The target was a DUF3795 domain-containing protein from Bacteria, and the binder was a nanobody; residues are numbered sequentially along each chain shown.

Target sequence: MKEMISFCGLTCHKCPIYLVTREKDSKKQRQIRAEIAQKINEIYKEKMKAEDITDCDGCKAEGARLFSGCKKCEIRKCAKGKAIENCAYCNEYPCGKLEKFFATDTEAKARLDVIRSRLI

Starting nanobody, the first reference: QVQLVESGGGLVQPGGSLRLSCAASGIDLRGATVGWYRQAPGKQRELVARSYRRGSTDYADSVKGRFTISRDNDKSTVYLQMNSLKPEDTAVYYCNIVRLSWSDPGVFESWGQGTQVTVSS

Modelled complex:
Amino acid sequence: MKEMISFCGLTCHKCPIYLVTREKDSKKQRQIRAEIAQKINEIYKEKMKAEDITDCDGCKAEGARLFSGCKKCEIRKCAKGKAIENCAYCNEYPCGKLEKFFATDTEAKARLDVIRSRLI
Amino acid sequence: QVQLVESGGGLVQPGGSLRLSCAASGIDLRGATVGWYRQAPGKQRELVARSYRRGSTDYADSVKGRFTISRDNDKSTVYLQMNSLKPEDTAVYYCNIVRLSWSDPGVFESWGQGTQVTVSS
């Protein structure tokens, strides 16, 4: 499996939305998307359907299909505007946007901390 | 490290009011579902109130009209205003935060240690 680390340290290659985009069996793909939508609806009290779980090629893919969370992501927009490989390369690391995200994803922080330590 | 610390519990007479607070550290509340649960001795933990990230709320039937959940995302604090308290409201009250994790698929969930509310004449 090709490793795909996003700008913020998420692992796109393990993301359910990315993985289901790659599912070749259309019936299985729709079933998995329905399960993703159901989990979102249960946690957030939303009314998503399988059709609302659209394609996602990963947040760093050029010209990419992106799920709505990636399209709206201020971390992604910032990193792309600076033309950096990921946020570990940013002089402001770890900025306030990143610190808020890292609170709910400590593994993403650990990944970027390792990358940054190797840039010295 | 996410930590949830409840406060504001205590002893109160029937008909009284209390305001519970839940200070959340190490987490941004904006994208999370937050809630209050309670557990009386010998009973299962039950949902009291829940606030969803888009602003809708749910309440247990037993507390509707008397309790109000709110949040201050800038202060990372969740509140439960409890009015017209009854002896049946006596319980340990727990703060809860839930959100989806996208990197390693699953549910991130955190609980406080609880605060005692006792309604006694």

All structures described here are computed models, and each effect on binding is likewise a computational call, based on how a structure prediction model scored the interface; nothing was measured.

The first variant was G26R/P105W/F108W, with position 26 in CDR1 and the other two in CDR3. Due to G26R/P105W/F108W, the interaction was predicted to be reinforced, and the variant became the new reference. Pro105 and Phe108 had made no steady contact with the target. Trp105 packed against target Cys15, Pro16, Ile17 and Ile36, and its backbone hydrogen-bonded to Lys39; Trp108 packed against Thr104. Arg26 made only slight contact with Glu99, Lys100 and Ala103. The large aromatic surface of Trp105 probably suited this mostly hydrophobic patch, although the three changes were not separated.

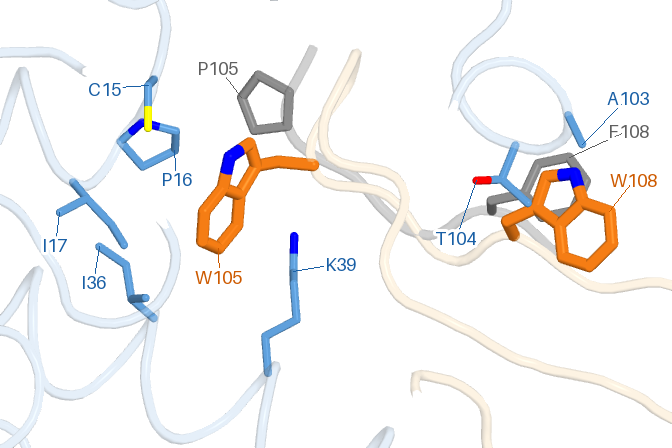
Close-up of P105W and F108W, with the old side chains in gray, the new ones in orange and target residues, including Pro16, Ile17, Ile36 and Thr104, in blue. The close-ups each come from a single predicted structure, whose polar contacts are dashed; some don't hold up in repeat predictions, and the text doesn't count them.

The next variant, R99H/W102I/W105M, altered three CDR3 positions. Carrying R99H/W102I/W105M, the binder was probably a weaker one than the reference, by prediction, and the changes were dropped. His99 exchanged packing on target Thr104 for a hydrogen bond to Tyr44. Ile102 packed on Ile17 but lost Trp102's contact with Leu10 and its backbone hydrogen bond to Asp105. Met105 kept the backbone bond to Lys39 and packed on Pro16, Ile36, Lys39 and Ile40, but no longer on Cys15 or Ile17. Hydrogen bonds from binder Ser101 and Ser103 to the Thr104–Asp105 stretch also disappeared. Replacing two broad aromatic side chains with narrower ones may have contributed.

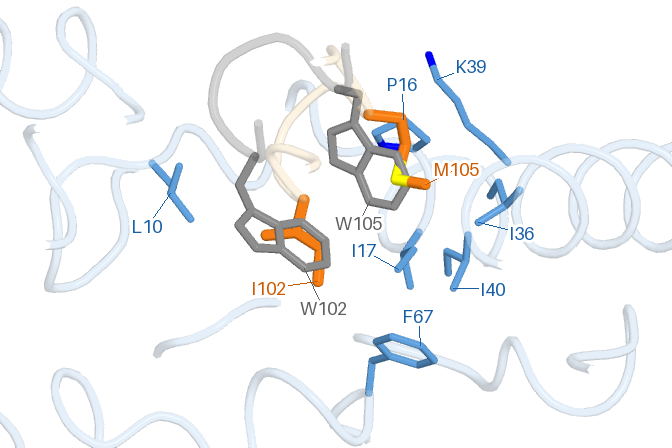
Close-up of W102I and W105M, with target residues Leu10, Pro16, Ile17, Ile36, Lys39, Ile40 and Phe67.

R53L/D58G changed two CDR2 residues. Versus the reference, R53L/D58G was predicted to bind worse, and it was not kept. Arg53 had packed on target Tyr44 and formed a salt bridge with Glu46; Leu53 still packed on both and gained a backbone hydrogen bond to Glu46, but could not replace the charge pairing. Asp58 had formed a salt bridge with target Lys45, whereas Gly58 made no steady contact. The loss of two opposite-charge pairs plausibly accounted for the result.

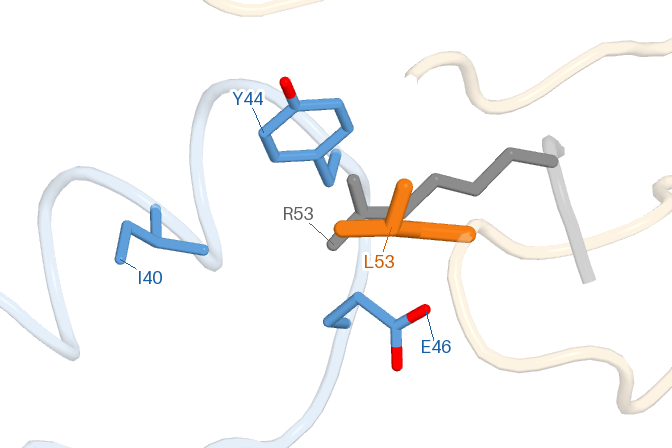
Close-up of R53L, with target residues Ile40, Tyr44 and Glu46.

T33F/W108Q paired a CDR1 change with one in CDR3. With T33F/W108Q, the binder was expected to bind far less tightly, and the reference stood. Thr33 had used its side chain to hydrogen-bond to the backbone of target Ile43, and Trp108 had packed on Thr104. The model gave no trustworthy placement for the variant, so its new contacts could not be read. Phenylalanine cannot make a side-chain hydrogen bond like threonine's, but which change did the damage was left open.

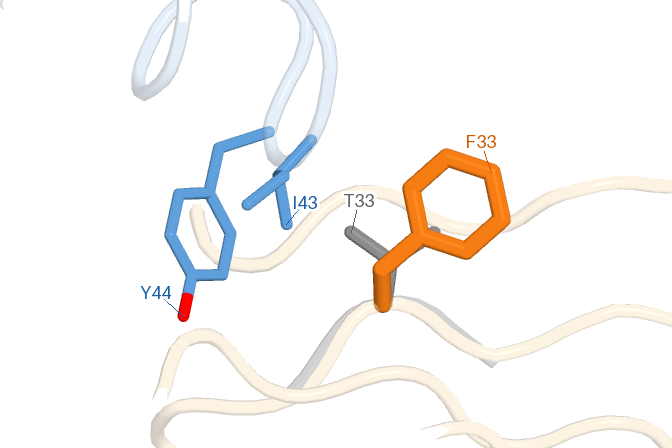
Close-up of T33F, with the variant laid onto the earlier design's pose and target residues Ile43 and Tyr44 shown.

R26K/I27F/R99H combined two CDR1 changes with one in CDR3. Due to R26K/I27F/R99H, the interaction was predicted to be essentially undisturbed, and the reference was retained. Lys26 made slight contact with target Ala103 alone, while Phe27 packed on Ala103 and Thr104, where Ile27 had made no steady contact. His99 kept the packing on Thr104 and added packing and a hydrogen bond to Tyr44. The backbone hydrogen bond from binder Gly31 to Tyr44 was lost, which may have offset these gains.

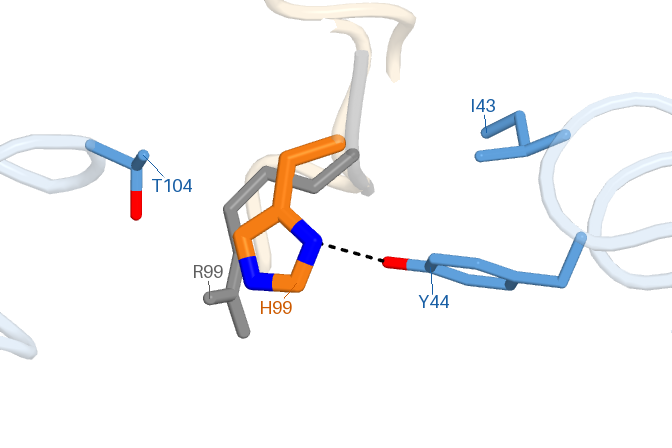
Close-up of R99H, with target residues Ile43, Tyr44 and Thr104.

R99A was a single change in CDR3. Carrying R99A, the binder was probably a stronger one than the reference, by prediction, and the change was carried forward. Arg99 had packed on target Thr104; Ala99 only grazed Ile43, Tyr44 and Thr104. Elsewhere, Trp105 gained packing on Lys39. As the only change, R99A could be credited with the effect, though the contacts explained it only partly; a small, uncharged side chain may simply have been easier to accommodate here.

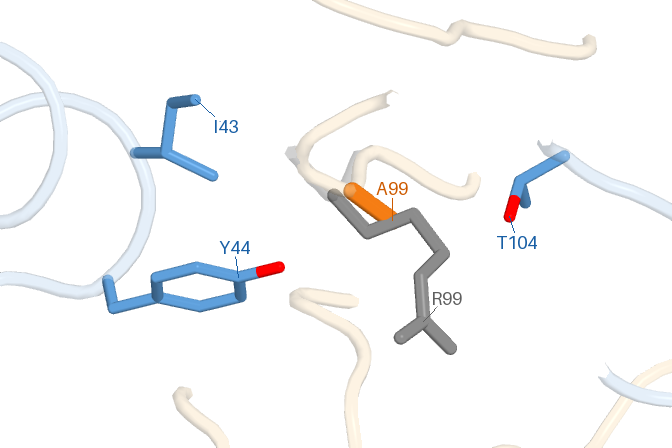
Close-up of R99A, with target residues Ile43, Tyr44 and Thr104.

S56D/L100G/W108F changed one residue in CDR2 and two in CDR3. Versus the reference, S56D/L100G/W108F was predicted to bind far worse, and it was set aside. Ser56 had lightly touched target Lys45, Leu100 had packed on Ile43 and Tyr44 with a backbone hydrogen bond to Tyr44, and Trp108 had packed on Thr104. No reliable interface was modelled for the variant. Glycine has no side chain with which to replace leucine's packing, a likely contributor, but the changes were not tested apart.

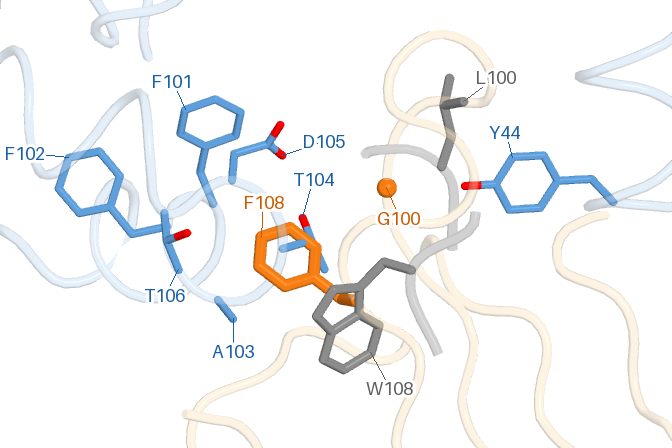
Close-up of L100G and W108F, with the variant laid onto the earlier design's pose and target residues including Tyr44, Ala103, Thr104 and Asp105 shown.

Y52R/S103T joined a CDR2 change to one in CDR3. With Y52R/S103T, the binder was expected to bind less tightly, and neither change was adopted. Tyr52 had packed on target Tyr44 and Lys45; Arg52 packed on Lys45 alone and hydrogen-bonded to its backbone. Thr103 kept both hydrogen bonds to Asp105, but its packing moved from Asp105 to Glu107. The Thr33 hydrogen bond and the salt bridge between binder Asp58 and Lys45 were lost. Adding positive charge beside Lys45 was probably unfavorable.

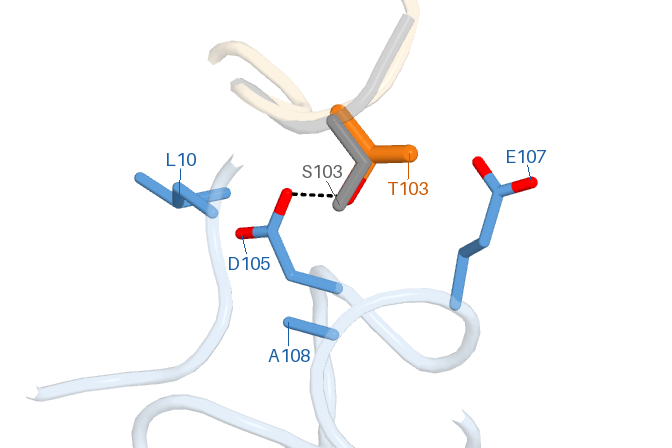
Close-up of S103T, with target residues Leu10, Asp105, Glu107 and Ala108.

G31Y/D58K altered CDR1 and CDR2. Due to G31Y/D58K, the interaction was predicted to be about as strong as before, and the reference was unchanged. Tyr31 preserved the backbone hydrogen bond to target Tyr44 that Gly31 had made. Lys58 made no steady contact, so the salt bridge to Lys45 was lost, but binder Arg30 gained one with Glu74. One charge pair may have compensated for the other.

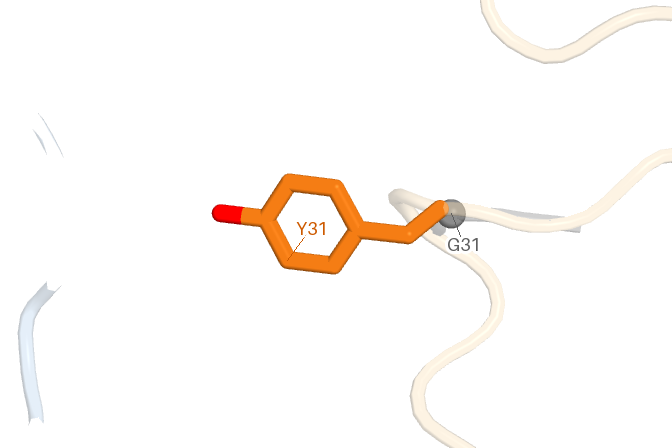
Close-up of G31Y, with no target residue close enough to be drawn.

D58Y/S101I changed one residue in CDR2 and one in CDR3. Carrying D58Y/S101I, the binder was probably a weaker one than the reference, by prediction, and it was not carried forward. Tyr58 made no steady contact, again losing the salt bridge to target Lys45. Ser101 had hydrogen-bonded through its side chain to the Thr104 backbone and to Asp105; Ile101 only packed on Asp105. Isoleucine's side chain cannot form hydrogen bonds, which probably mattered, although binder Ser103 gained one to Arg111.

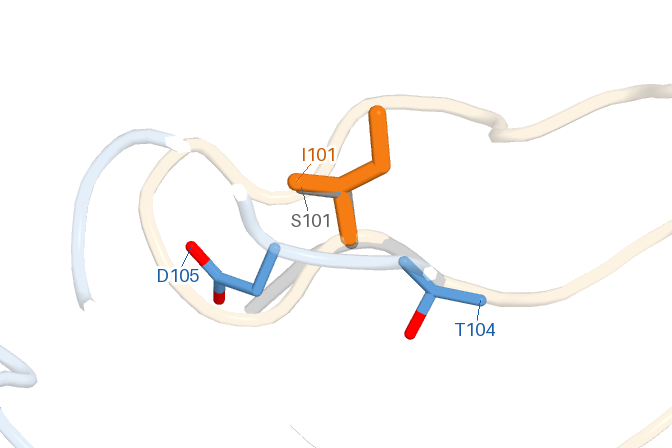
Close-up of S101I, with target residues Thr104 and Asp105.

L100D was a single CDR3 change. Versus the reference, L100D was predicted to bind far worse, and Leu100 was retained. Asp100 hydrogen-bonded to target Tyr44 through both backbone and side chain, and its backbone also bonded to Thr104, yet packing on Ile43 was lost. Trp105 also lost its contacts with Ile36 and Lys39. A negative charge was probably a poor substitute for a hydrophobic side chain beside Ile43, and the added hydrogen bonds did not compensate.

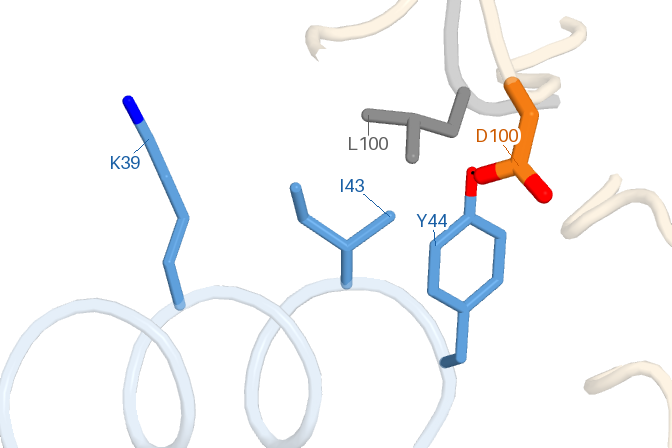
Close-up of L100D, with target residues Lys39, Ile43 and Tyr44.

D28N was a single change in CDR1. With D28N, the binder was expected to bind about as tightly as before, and the change was not adopted. Asp28 had packed on target Lys100, while Asn28 made only slight contact with it. No salt bridge had been modelled between Asp28 and Lys100, so removing the negative charge probably cost little.

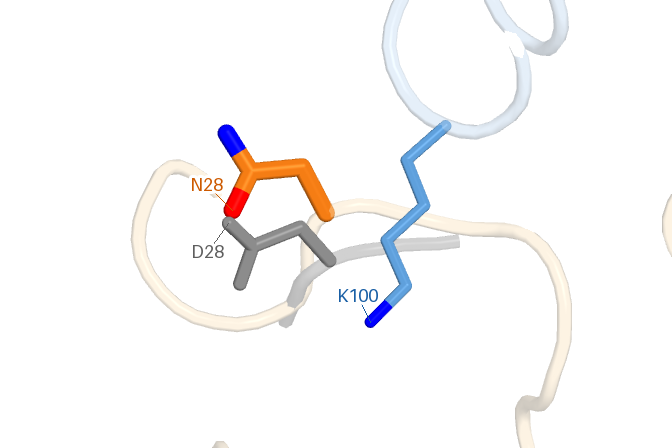
Close-up of D28N, with target residue Lys100.

T33P/Y52R/W108Y spanned all three CDRs. Due to T33P/Y52R/W108Y, the interaction was predicted to be undermined, and the reference remained in place. Pro33 packed on target Tyr44 but lost Thr33's hydrogen bond to the Ile43 backbone. Arg52 kept packing on Lys45 but not on Tyr44, and Tyr108 still packed on Thr104. Around them, binder Arg50 came close to Lys45, while Arg53 lost its salt bridge with Glu46 and Arg54 its packing there. This less favorable charge arrangement probably contributed, but no one change could be blamed.

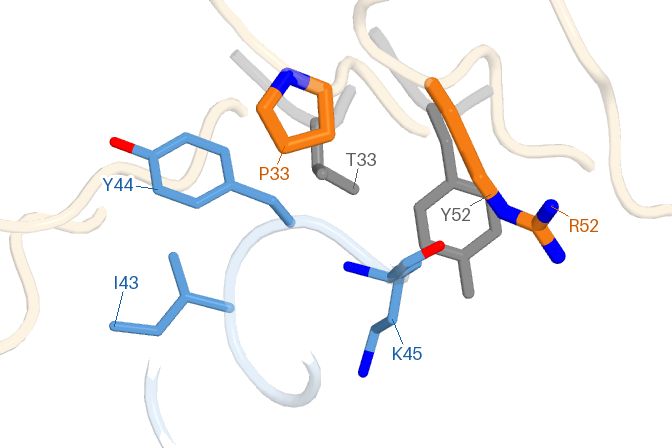
Close-up of T33P and Y52R, with target residues Ile43, Tyr44 and Lys45.

R53Y/R54K altered neighboring CDR2 residues. Carrying R53Y/R54K, the binder was probably a weaker one than the reference, by prediction, and both arginines were kept. Tyr53 packed on target Tyr44 and Glu46 and hydrogen-bonded to Glu46, replacing Arg53's salt bridge. Lys54 packed on Glu46 and formed a salt bridge of its own. With so much contact preserved, the interface gave no clear reason for the decline.

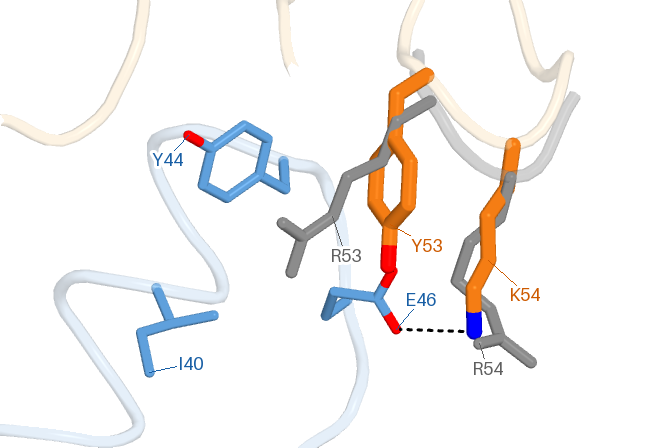
Close-up of R53Y and R54K, with target residues Ile40, Tyr44 and Glu46.

T33W/W105L changed CDR1 and CDR3 together. Versus the reference, T33W/W105L was predicted to bind far worse, and it was rejected. Thr33 had hydrogen-bonded to the target Ile43 backbone, and Trp105 had packed on Pro16, Ile17, Ile36 and Lys39. The variant had no dependable modelled pose. Leucine offers less surface than tryptophan, a possible factor, but the bulky Trp33 could equally have been responsible.

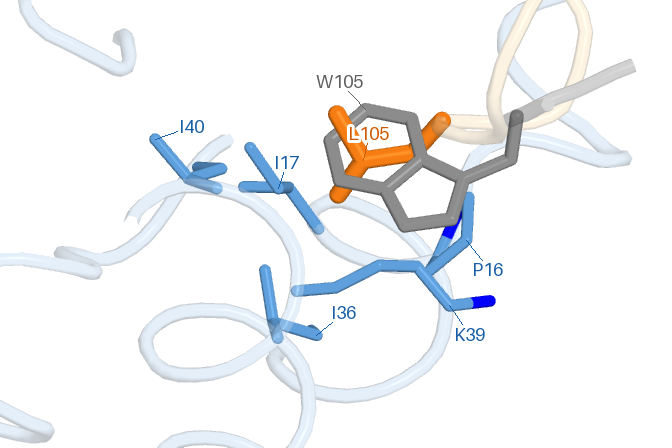
Close-up of W105L, with target residues Pro16, Ile17, Ile36, Lys39 and Ile40.

I27V/L29F changed two hydrophobic CDR1 residues. With I27V/L29F, the binder was expected to bind more tightly, and the variant became the new reference. Val27 packed on target Ala103 as Ile27 had, and Phe29, like Leu29, made no steady contact. The Gly31 backbone hydrogen bond to Tyr44 was lost. The contacts therefore did not explain the gain, nor could it be assigned to either change.

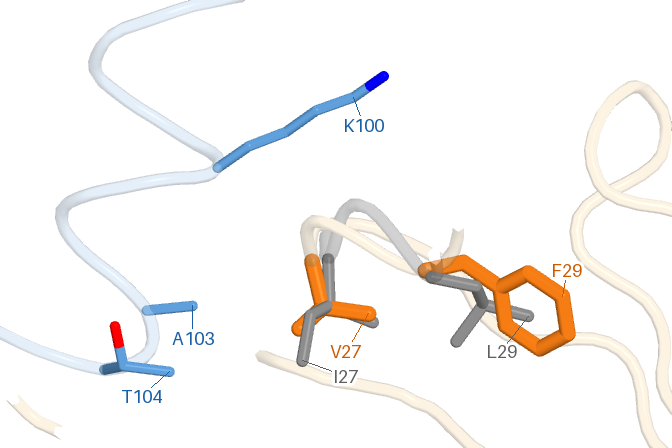
Close-up of I27V and L29F, with target residues Lys100, Ala103 and Thr104.

The best design overall was this I27V/L29F variant, which also carried G26R, R99A, P105W and F108W; it was predicted to bind far better than the starting nanobody: QVQLVESGGGLVQPGGSLRLSCAASRVDFRGATVGWYRQAPGKQRELVARSYRRGSTDYADSVKGRFTISRDNDKSTVYLQMNSLKPEDTAVYYCNIVALSWSDWGVWESWGQGTQVTVSS

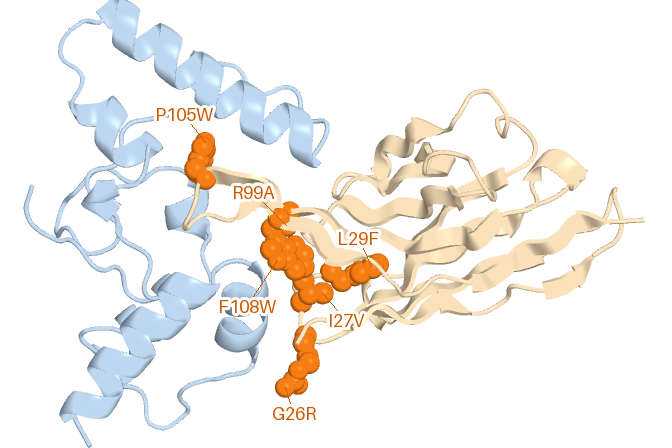
The whole final complex, with the target in pale blue, the binder in pale orange and the side chains that differ from the start as orange spheres.

Taken together, the predictions favored a hydrophobic CDR3 core. Leu100 belonged against target Ile43 and Tyr44: aspartate alone was strongly disfavored there, and glycine failed in company. Trp105 covered Pro16, Ile17, Ile36 and Lys39, and both smaller replacements, methionine and leucine, appeared in weaker variants, though never alone. Position 99 favored small, uncharged alanine over arginine.

Around this core, polar and charged partners appeared useful. Thr33 reached the Ile43 backbone, and phenylalanine, proline and tryptophan there all accompanied losses. Ser101 and Ser103 hydrogen-bonded around Thr104 and Asp105. Arg53 and Arg54 suited acidic Glu46, while Tyr52 was a safer neighbor for Lys45 than arginine. Asp58 paired with Lys45, but its importance remained uncertain, because D58K was tolerated alongside G31Y. Trp108 packed on Thr104; its replacements all coincided with losses, but always beside other changes.

The CDR1 edge was more forgiving: D28N alone had little predicted effect, and changes at 26, 27 and 31 were tolerated in combination. For this target, the predictions favor keeping the broad hydrophobic CDR3 contacts, matching charge at Lys45 and Glu46, and avoiding charge at position 100, bulk at position 33 and added positive charge beside Lys45.